Engineer: The target is a DUF642 domain-containing protein from Mesangiospermae, possibly a single domain of it: MPRQGSMGQLPNGNFEFGPKPSQLKGTKVMDPHSIPHWETSGFVEYIKSGQKQGDMLLVVPEGASAVRLGDEASIKTKVKVKNGLFYSVSFSAARTCAQEEKLNVSVSPNSEPMDWGILPMQTVYSSDGWDSYCWGFLAQSDEIEIVIHNPGVEKDKACGPLIDSVALKALYTPKRQRGNMLKNGNFEEGPYIFPNTTWGVLIPPNIEDDHSPLPGWMIESLKAVKYIDSDHFGVPEGKRAVELVAGRESALAQL
The starting binder, a 63-residue minibinder and our first reference: MRVRKSDDKFSLSDSPESRRDYEIPLSSLGSSRSLIVLFDEDGSANVYARDTVRLLVRLRLAR

Backbone model:
């Protein structure tokens, strides 16, 4: 079954194509190149929707499969991009256990890792506990490497974050129009939103001017700002908006 | 625009330097307890209740 993304998807970004049975021991991925278009490092599991992990039934928001990262494990992919263009990477993730689970996302060459902290917990019979996250970066090469890494030091090998899907989208800085004081005030340009999810995309907590995943905007956030679409939310005007959710403080500003 | 949330309200200001907050009780919001923000052409922030899509307040951005 082909996965046809708009501009915002990577090859095998939803992990629809997984390891051959000979490349698995249970759910454990035995060979770093078992997941097409991805390279794994450390303890990584490939888990299908409907498969139990402990008492938990996996419910996957996109496709039929997810990847679980053990302590210090990672997945990475190389992708061709346009040098000098700004991108967002979006991904959906959840935690598997009650303990703190984190993900770092980095892009080489030249991005700082983004640490997303505690992820929502996956529940047995729903996709509750999943959320989508994004990270913005300027491409400084015609080819980049995206790494999603679990920096955790958990003692339980059965714990670790799940990743359901990853997408890459080019972002364009909107221009101010005559009579308009703001760029992208309607938020029509922003991170990729997975079409089969209902939770929008959390904007990263770091302040970025020209590197924000919301072009034109600097955002301070304590997981309090989401980018939402009119397909899943009541957007007052247009097709996109910003939702202010949990968190102690957030700010939106333009230079 | 700066937004703070407590156990019972959002506090909104039109700039980081503002001395005045506009307060929106969580009890006046639906189950999401969330706001939606869009900006119009004069730079004002339009703040809506997520669940009803009703305009709650319009904040003019500080210069």
């Amino acid at each position: 079954m082909p996965r046809q993304g708009s501009m915002g998807q990577l090859p095998n970004g939803n992990f629809e194509f997984g390891p051959k049975p000979s490349q698995l021991k249970g759910t454990k991925v035995m060979d770093p190149h078992s997941i097409p278009h991805w390279e794994t490092s450390g303890f990584v599991e490939y888990i299908k929707s409907g498969q139990k992990q402990g008492d938990m039934l996996l419910v996957v928001p996109e496709g039929a499969s997810a990847v679980r990262l053990g302590d210090e494990a990672s997945i990475k992919t190389k992708v061709k991009v346009k040098n000098g263009l700004f991108y967002s990477v979006s991904f959906s993730a959840a935690r598997t256990c009650a303990q703190e689970e984190k993900l770092n996302v980095s892009v080489s060459p030249n991005s700082e890792p983004m640490d997303w902290g505690i992820l929502p917990m996956q529940t047995v019979y729903s996709s509750d506990g999943w959320d989508s996250y994004c990270w913005g970066f300027l491409a400084q090469s015609d080819e980049i490497e995206i790494v999603i890494h679990n920096p955790g030091v958990e003692k339980d090998k059965a714990c670790g974050p799940l990743i359901d899907s990853v997408a890459l989208k080019a972002l364009y800085t909107p221009k101010r129009q005559r009579g308009n004081m703001l760029k992208n005030g309607n938020f029509e340009e922003g991170p990729y939103i997975f079409p089969n999810t209902t939770w929008g995309v959390l904007i990263p907590p770091n302040i970025e001017d020209d590197h924000s995943p919301l072009p034109g905007w600097m955002i301070e956030s304590l997981k309090a700002v989401k980018y939402i679409d009119s397909d899943h939310f009541g957007v007052p005007e247009g097709k996109r908006a910003v939702e202010l959710v949990a968190g102690r403080e957030s700010a939106l500003a333009q230079l | 625009m700066r937004v703070r949330k407590s156990d019972d309200k959002f506090s909104l200001s039109d700039s980081p330097e503002s001395r005045r907050d506009y307060e929106i009780p969580l009890s006046s919001l639906g189950s999401s307890r969330s706001l939606i923000v869009l900006f119009d052409e004069d730079g004002s922030a339009n703040v809506y209740a997520r669940d009803t899509v009703r305009l709650l307040v319009r904040l003019r951005l500080a210069r």
What does the site look like, and what kind of evidence do we have?

Analyst: The target offers two strand segments, R240 to L244 and S250 to Q254, with loops around G179 to E188 beside them. Greasy residues such as I228, L244 and L252 are mixed with acidic ones: E188, E220, E243 and E249. All structures and binding effects here are computational predictions; no experimental measurements were used.

Engineer: Rate I36->V on strand 4 together with R50->F in a loop: positive, negative or null for affinity?

Analyst: Null, most likely, so the reference stays. The binder's I36 packs on the target's I228 and P236, and V36 touches them only lightly. R50 packs on F233 and E243 and forms a salt bridge with E243; F50 keeps the packing but, having no charge, loses the salt bridge. The binder's first strand also shifts its backbone pairing, M1 from L252 to Q254 and V3 from S250 to L252. Gains and losses may cancel, but the pair can't be separated.

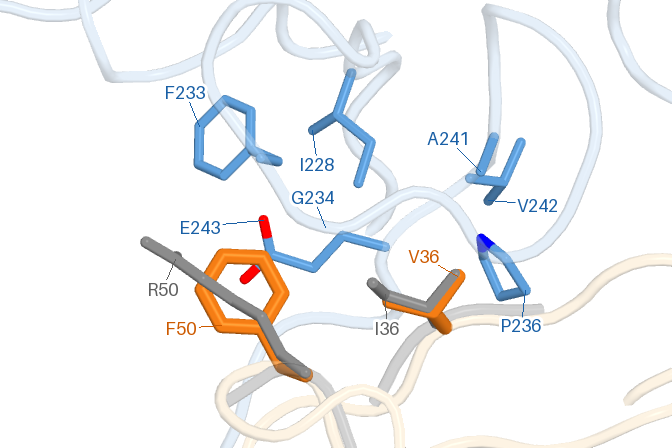
I36->V and R50->F, with old side chains gray, new ones orange, and target residues including I228, F233, P236 and E243 blue. Dashes in these pictures mark polar contacts in a single prediction; only those that persist from model to model count as bonds in the text.

Engineer: What would you expect D40->N on strand 4 with G43->N on strand 5 to do to the strength of binding?

Analyst: Probably weaken it, and by a lot; the reference is kept. D40 only grazes the target's N180 and L182, and G43 only grazes M181 and L182. With both asparagines in place, the model can't settle on a reliable bound arrangement. Contacts this slight don't explain so large a predicted drop, and neither mutation can be blamed alone.

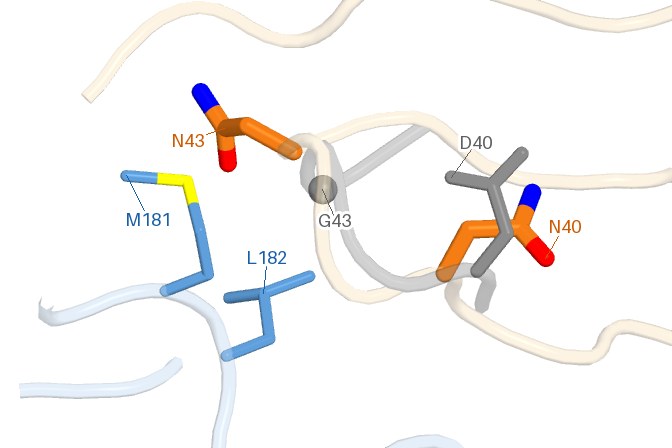
G43->N and D40->N near target residues M181 and L182.

Engineer: I'm curious whether M1->E plus V3->Y, both on strand 1, leaves the target bound more firmly than the reference does.

Analyst: No, far less firmly, by prediction, and the reference is unchanged. M1 makes a backbone hydrogen bond with the target's L252. V3 makes one with S250 and packs its side chain on L244. The variant has no dependable modelled pose, so there are no new contacts to compare. A bulky tyrosine may fit poorly where a small valine sat, but the glutamate could equally be at fault.

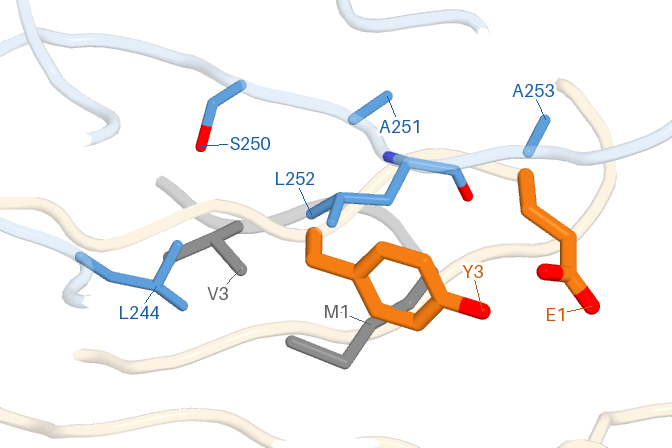
V3->Y and M1->E, with the variant laid onto the earlier design's pose, near target residues L244, S250, A251, L252 and A253.

Engineer: Is the variant with M1->V on strand 1 and L38->K on strand 4 predicted to strengthen or weaken binding?

Analyst: Predicted to strengthen it, plainly, so it becomes the new reference. L38 packs on the target's N186, P236, E237 and A241. K38 still packs on N186, P236 and A241, while its side chain hydrogen-bonds to the backbone of N186, E237 and R240 and forms a salt bridge with E188. V1 packs on L182 and W217 and pairs with the backbone of Q254. A positive charge near acidic E188 probably helps, though M1->V may share the credit.

The first strand's pairing shifts here too, as it does with I36->V and R50->F, where predicted binding stays level. The shift alone therefore doesn't seem to account for the gain.

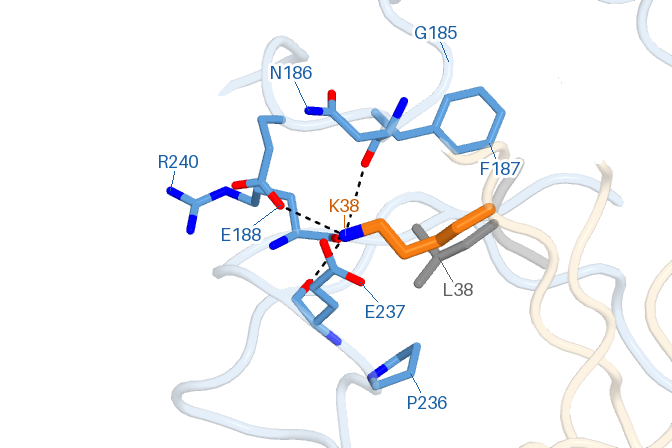
L38->K near target residues G185, N186, F187, E188, P236, E237 and R240.

Engineer: After D7->E in a loop and F39->Q on strand 4, does binding to the target go down?

Analyst: Yes, it is predicted to go down sharply, so the reference stays put. D7 merely brushes the target's G247 and R248. F39 does much more: it packs on L182, G185, F187 and W217, and its backbone hydrogen-bonds with G185. The variant yields no trustworthy interface. Replacing an aromatic ring with a polar side chain among greasy residues is the likelier cause, although D7->E isn't tested separately.

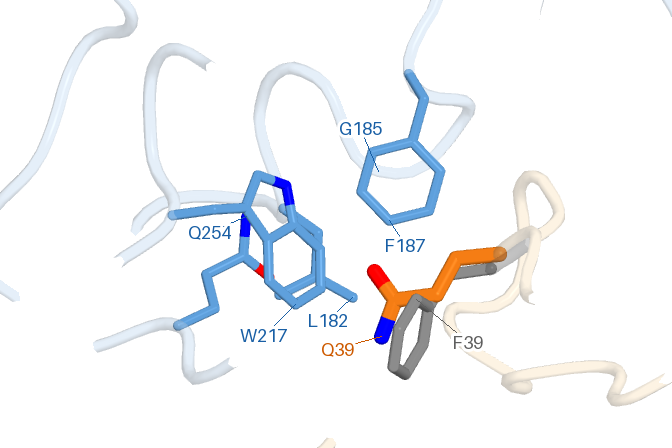
F39->Q near target residues L182, G185, F187, W217 and Q254.

Engineer: Would V3->A, by itself on strand 1, strengthen how the binder grips the target?

Analyst: No, predicted binding stays roughly where it was, and the reference is retained. V3 now packs on the target's L252 and shares a backbone hydrogen bond with it. A3 keeps that bond but loses the packing, as expected of a smaller side chain. Elsewhere, E41 gains packing on N180. The backbone bond may matter more here than the valine's bulk.

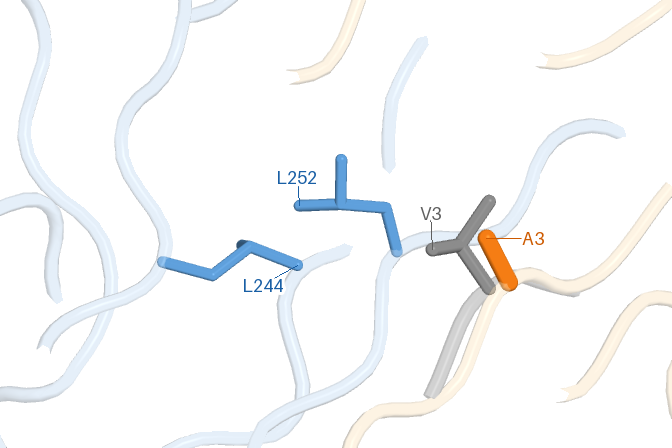
V3->A near target residues L244 and L252.

Engineer: Rate V37->R, in the middle of strand 4, for affinity.

Analyst: Negative, most likely, and strongly so; the reference holds. V37 packs on the target's L244, and its backbone pairs with V242. With arginine, the predicted interface is no longer reliable. As this is a single mutation, the loss belongs to it: a long, charged side chain probably suits the greasy contact with L244 badly.

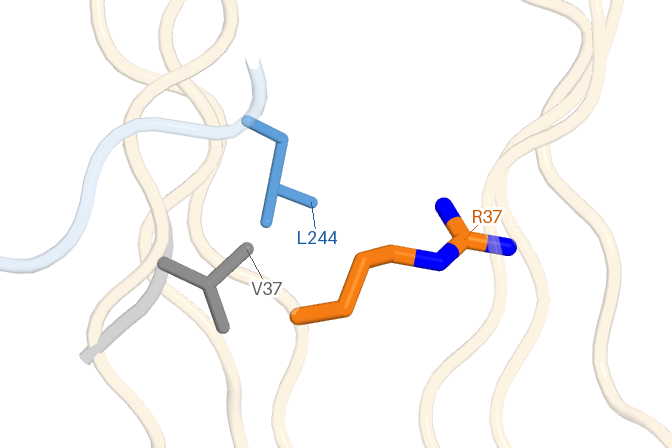
V37->R, with the variant laid onto the earlier design's pose, near target residue L244.

Engineer: And I36->K with D40->S, both on strand 4: what would they do to the strength of binding, if anything?

Analyst: Probably weaken it severely, which leaves the reference as it is. I36 packs on the target's I228 and P236, while D40 has only slight contact with N180. No convincing bound pose comes out of the model. Lysine's charge is a likely poor match for I228 and P236, but D40->S is present too, so the cause remains uncertain.

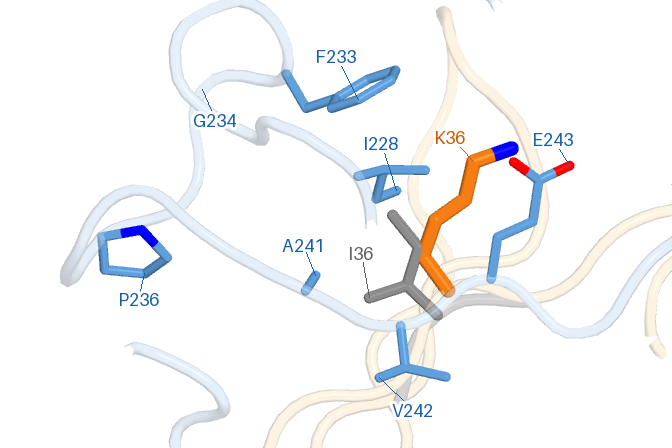
I36->K near target residues I228, F233, G234, P236, A241, V242 and E243.

Engineer: Does E41->D, a single loop mutation, leave the target bound more firmly than the reference does?

Analyst: No, much less firmly, according to the prediction, and the reference doesn't change. E41 lies lightly against the target's Q177, G179 and N180. Aspartate has the same charge on a shorter side chain, yet the modelled complex loses its definition. The contacts don't explain why so modest a change costs so much.

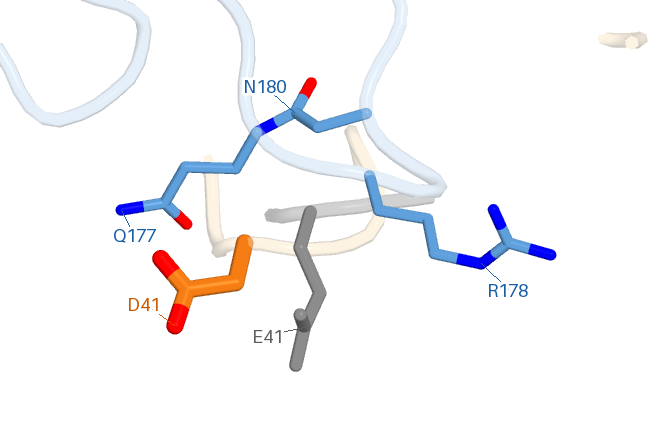
E41->D near target residues Q177, R178 and N180.

Engineer: Is the variant with K5->S on strand 1 and D40->Y on strand 4 predicted to strengthen or weaken binding?

Analyst: Predicted to weaken it greatly, so we keep the reference. K5 packs on the target's L244, its side chain hydrogen-bonds to the backbone of V245 and R248, and its own backbone pairs with S250. D40 adds only a faint touch on N180. The model finds no dependable pose for the variant. Serine is probably too short to replace the lysine's contacts, but D40->Y may also contribute.

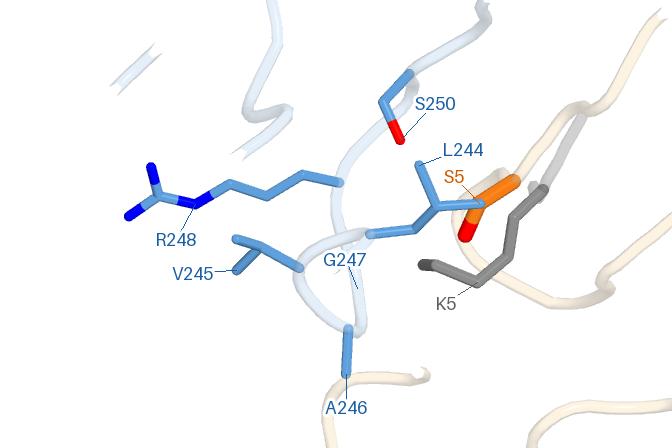
K5->S near target residues L244, V245, A246, G247, R248 and S250.

Engineer: With V53->G in a loop, is binding going down?

Analyst: No, it goes up instead, plainly, in the prediction, and this variant becomes the reference. V53 packs on the target's G234 and P236; G53 only skims G234. I36 and K38 also lose their packing on P236. Contacts are lost and none are gained, so they don't explain the improvement. They do suggest that packing on P236 is dispensable.

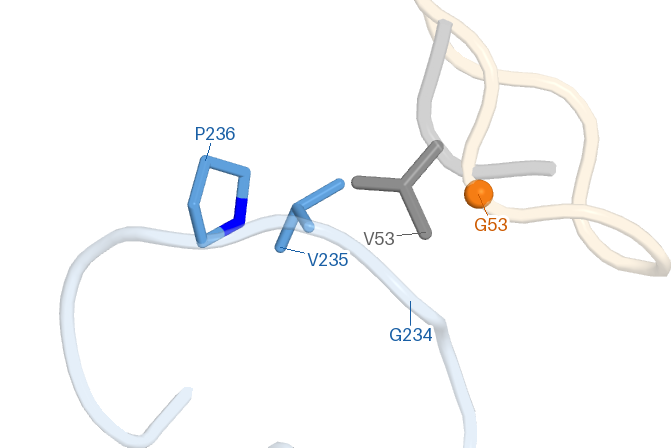
V53->G near target residues G234, V235 and P236.

Engineer: Would K5->E, alone on strand 1, strengthen the grip?

Analyst: No, it is predicted to weaken the grip drastically, and the reference remains. K5 still packs on the target's L244, reaches the backbone of V245 and R248 with its side chain, and pairs with S250 through its backbone. With glutamate, no credible pose survives. Nothing else changes, so the reversal of charge is the probable culprit.

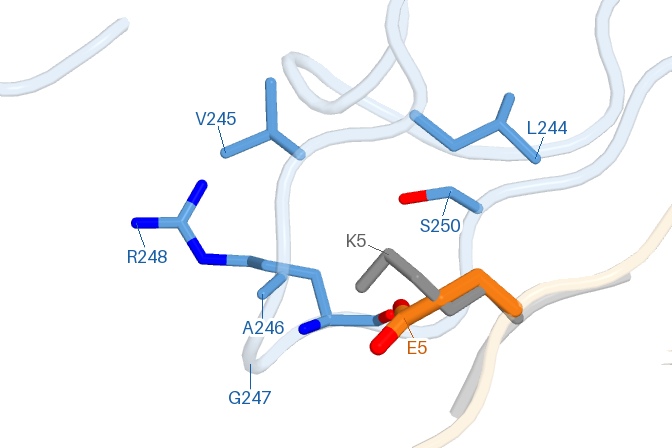
K5->E near target residues L244, V245, A246, G247, R248 and S250.

Engineer: Rate R4->Y on strand 1 combined with F39->L on strand 4.

Analyst: Negative, most likely, by a plain margin, so the reference is kept. R4 makes only passing contact with the target's S250 and A251, whereas Y4 packs on E249 and hydrogen-bonds to it. L39 still packs on L182, G185, F187 and W217, and its backbone bonds with G185 and now N186. On paper that looks like a gain, so the contact list doesn't explain the loss. Losing the aromatic ring at position 39 is one possible reason, but R4->Y could be another.

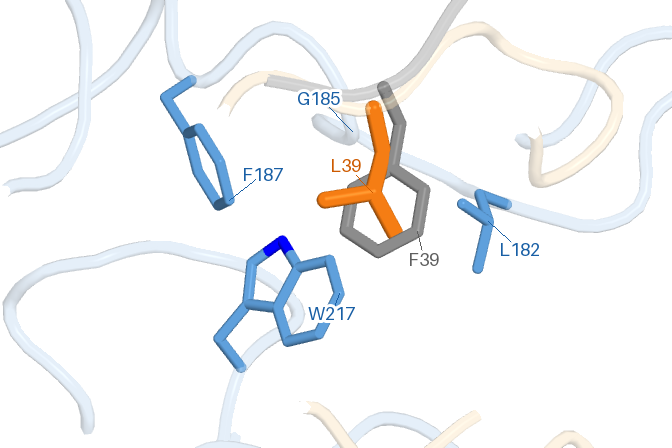
F39->L near target residues L182, G185, F187 and W217.

Engineer: What would L26->R and E41->D, both in loops, do to the strength of binding?

Analyst: Probably strengthen it, plainly, which makes this the new reference. Position 26 has no steady contact with the target before or after. E41 only skims G179, N180 and M181, while D41 packs on N180, and K5 gains packing on S250. E41->D alone is predicted to be very harmful in the earlier reference, which still has V53. Its effect therefore seems to depend on the rest of the binder, and these contacts don't show whether G53 or R26 makes the difference.

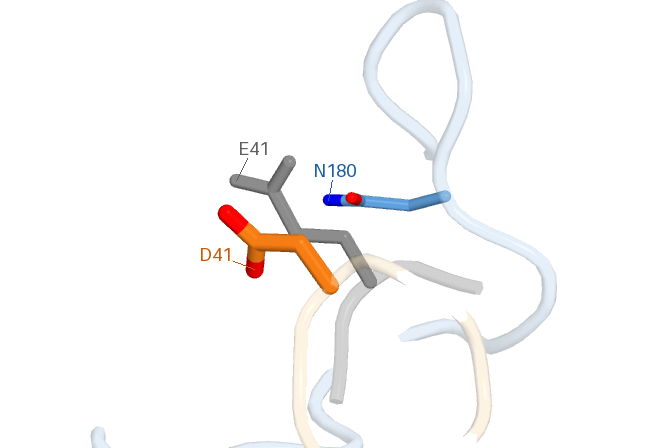
E41->D near target residue N180.

Engineer: Does V3->A with K5->L, both on strand 1, hold the target more firmly than the reference?

Analyst: No, less firmly, by a plain predicted margin, so the reference stands. A3 keeps the backbone bond with the target's L252 but loses the packing. L5 still packs on L244 and pairs with S250, but its side chain no longer hydrogen-bonds to the backbone of V245 and R248. R4 gains a salt bridge with E249 and packing on A251, which evidently doesn't compensate. V3->A alone is roughly neutral in an earlier reference, so suspicion falls on K5->L: leucine can't make lysine's polar contacts.

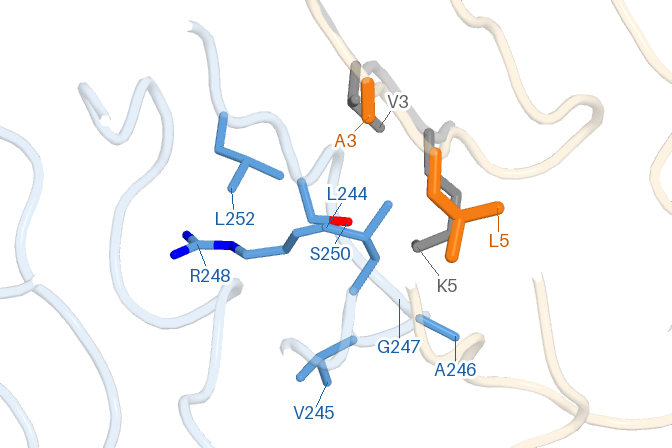
K5->L and V3->A near target residues L244, V245, A246, G247, R248, S250 and L252.

Engineer: Which design is best overall, then?

Analyst: The reference carrying M1->V, L38->K, V53->G, L26->R and E41->D, predicted to bind far better than the starting design: VRVRKSDDKFSLSDSPESRRDYEIPRSSLGSSRSLIVKFDDDGSANVYARDTGRLLVRLRLAR

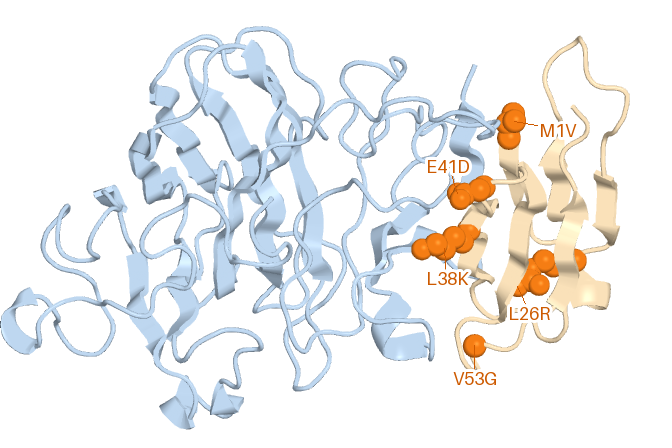
The whole final complex, with the target pale blue, the binder pale orange, and the side chains that differ from the start shown as orange spheres.

Engineer: So what does this target want from a binder?

Analyst: The predictions favor two binder strands paired with the target's, each with the right side chains. On strand 1, position 5 wants lysine: glutamate alone is ruinous, and serine and leucine fare badly in pairs. Position 3 tolerates alanine if its backbone bond to L252 remains.

On strand 4, position 37 wants a small greasy residue such as valine against L244, not arginine. Position 36 probably wants the same, since valine passes in a pair and lysine fails in one. Position 39 appears to want phenylalanine against L182, F187 and W217; glutamine and leucine both lose, though never tested alone. Lysine at 38 suits E188 and the nearby backbone, with the credit shared with M1->V.

R50 forms a salt bridge with E243, yet phenylalanine there comes out level in a pair, so that charge looks useful rather than essential. Glycine at 53 is favored despite touching less. Aspartate at 41 is favored only in the later background. Every change at D40 fails, always with a partner, so leaving it alone is the cautious choice. Above all, avoid putting charge against L244 or removing it from position 5.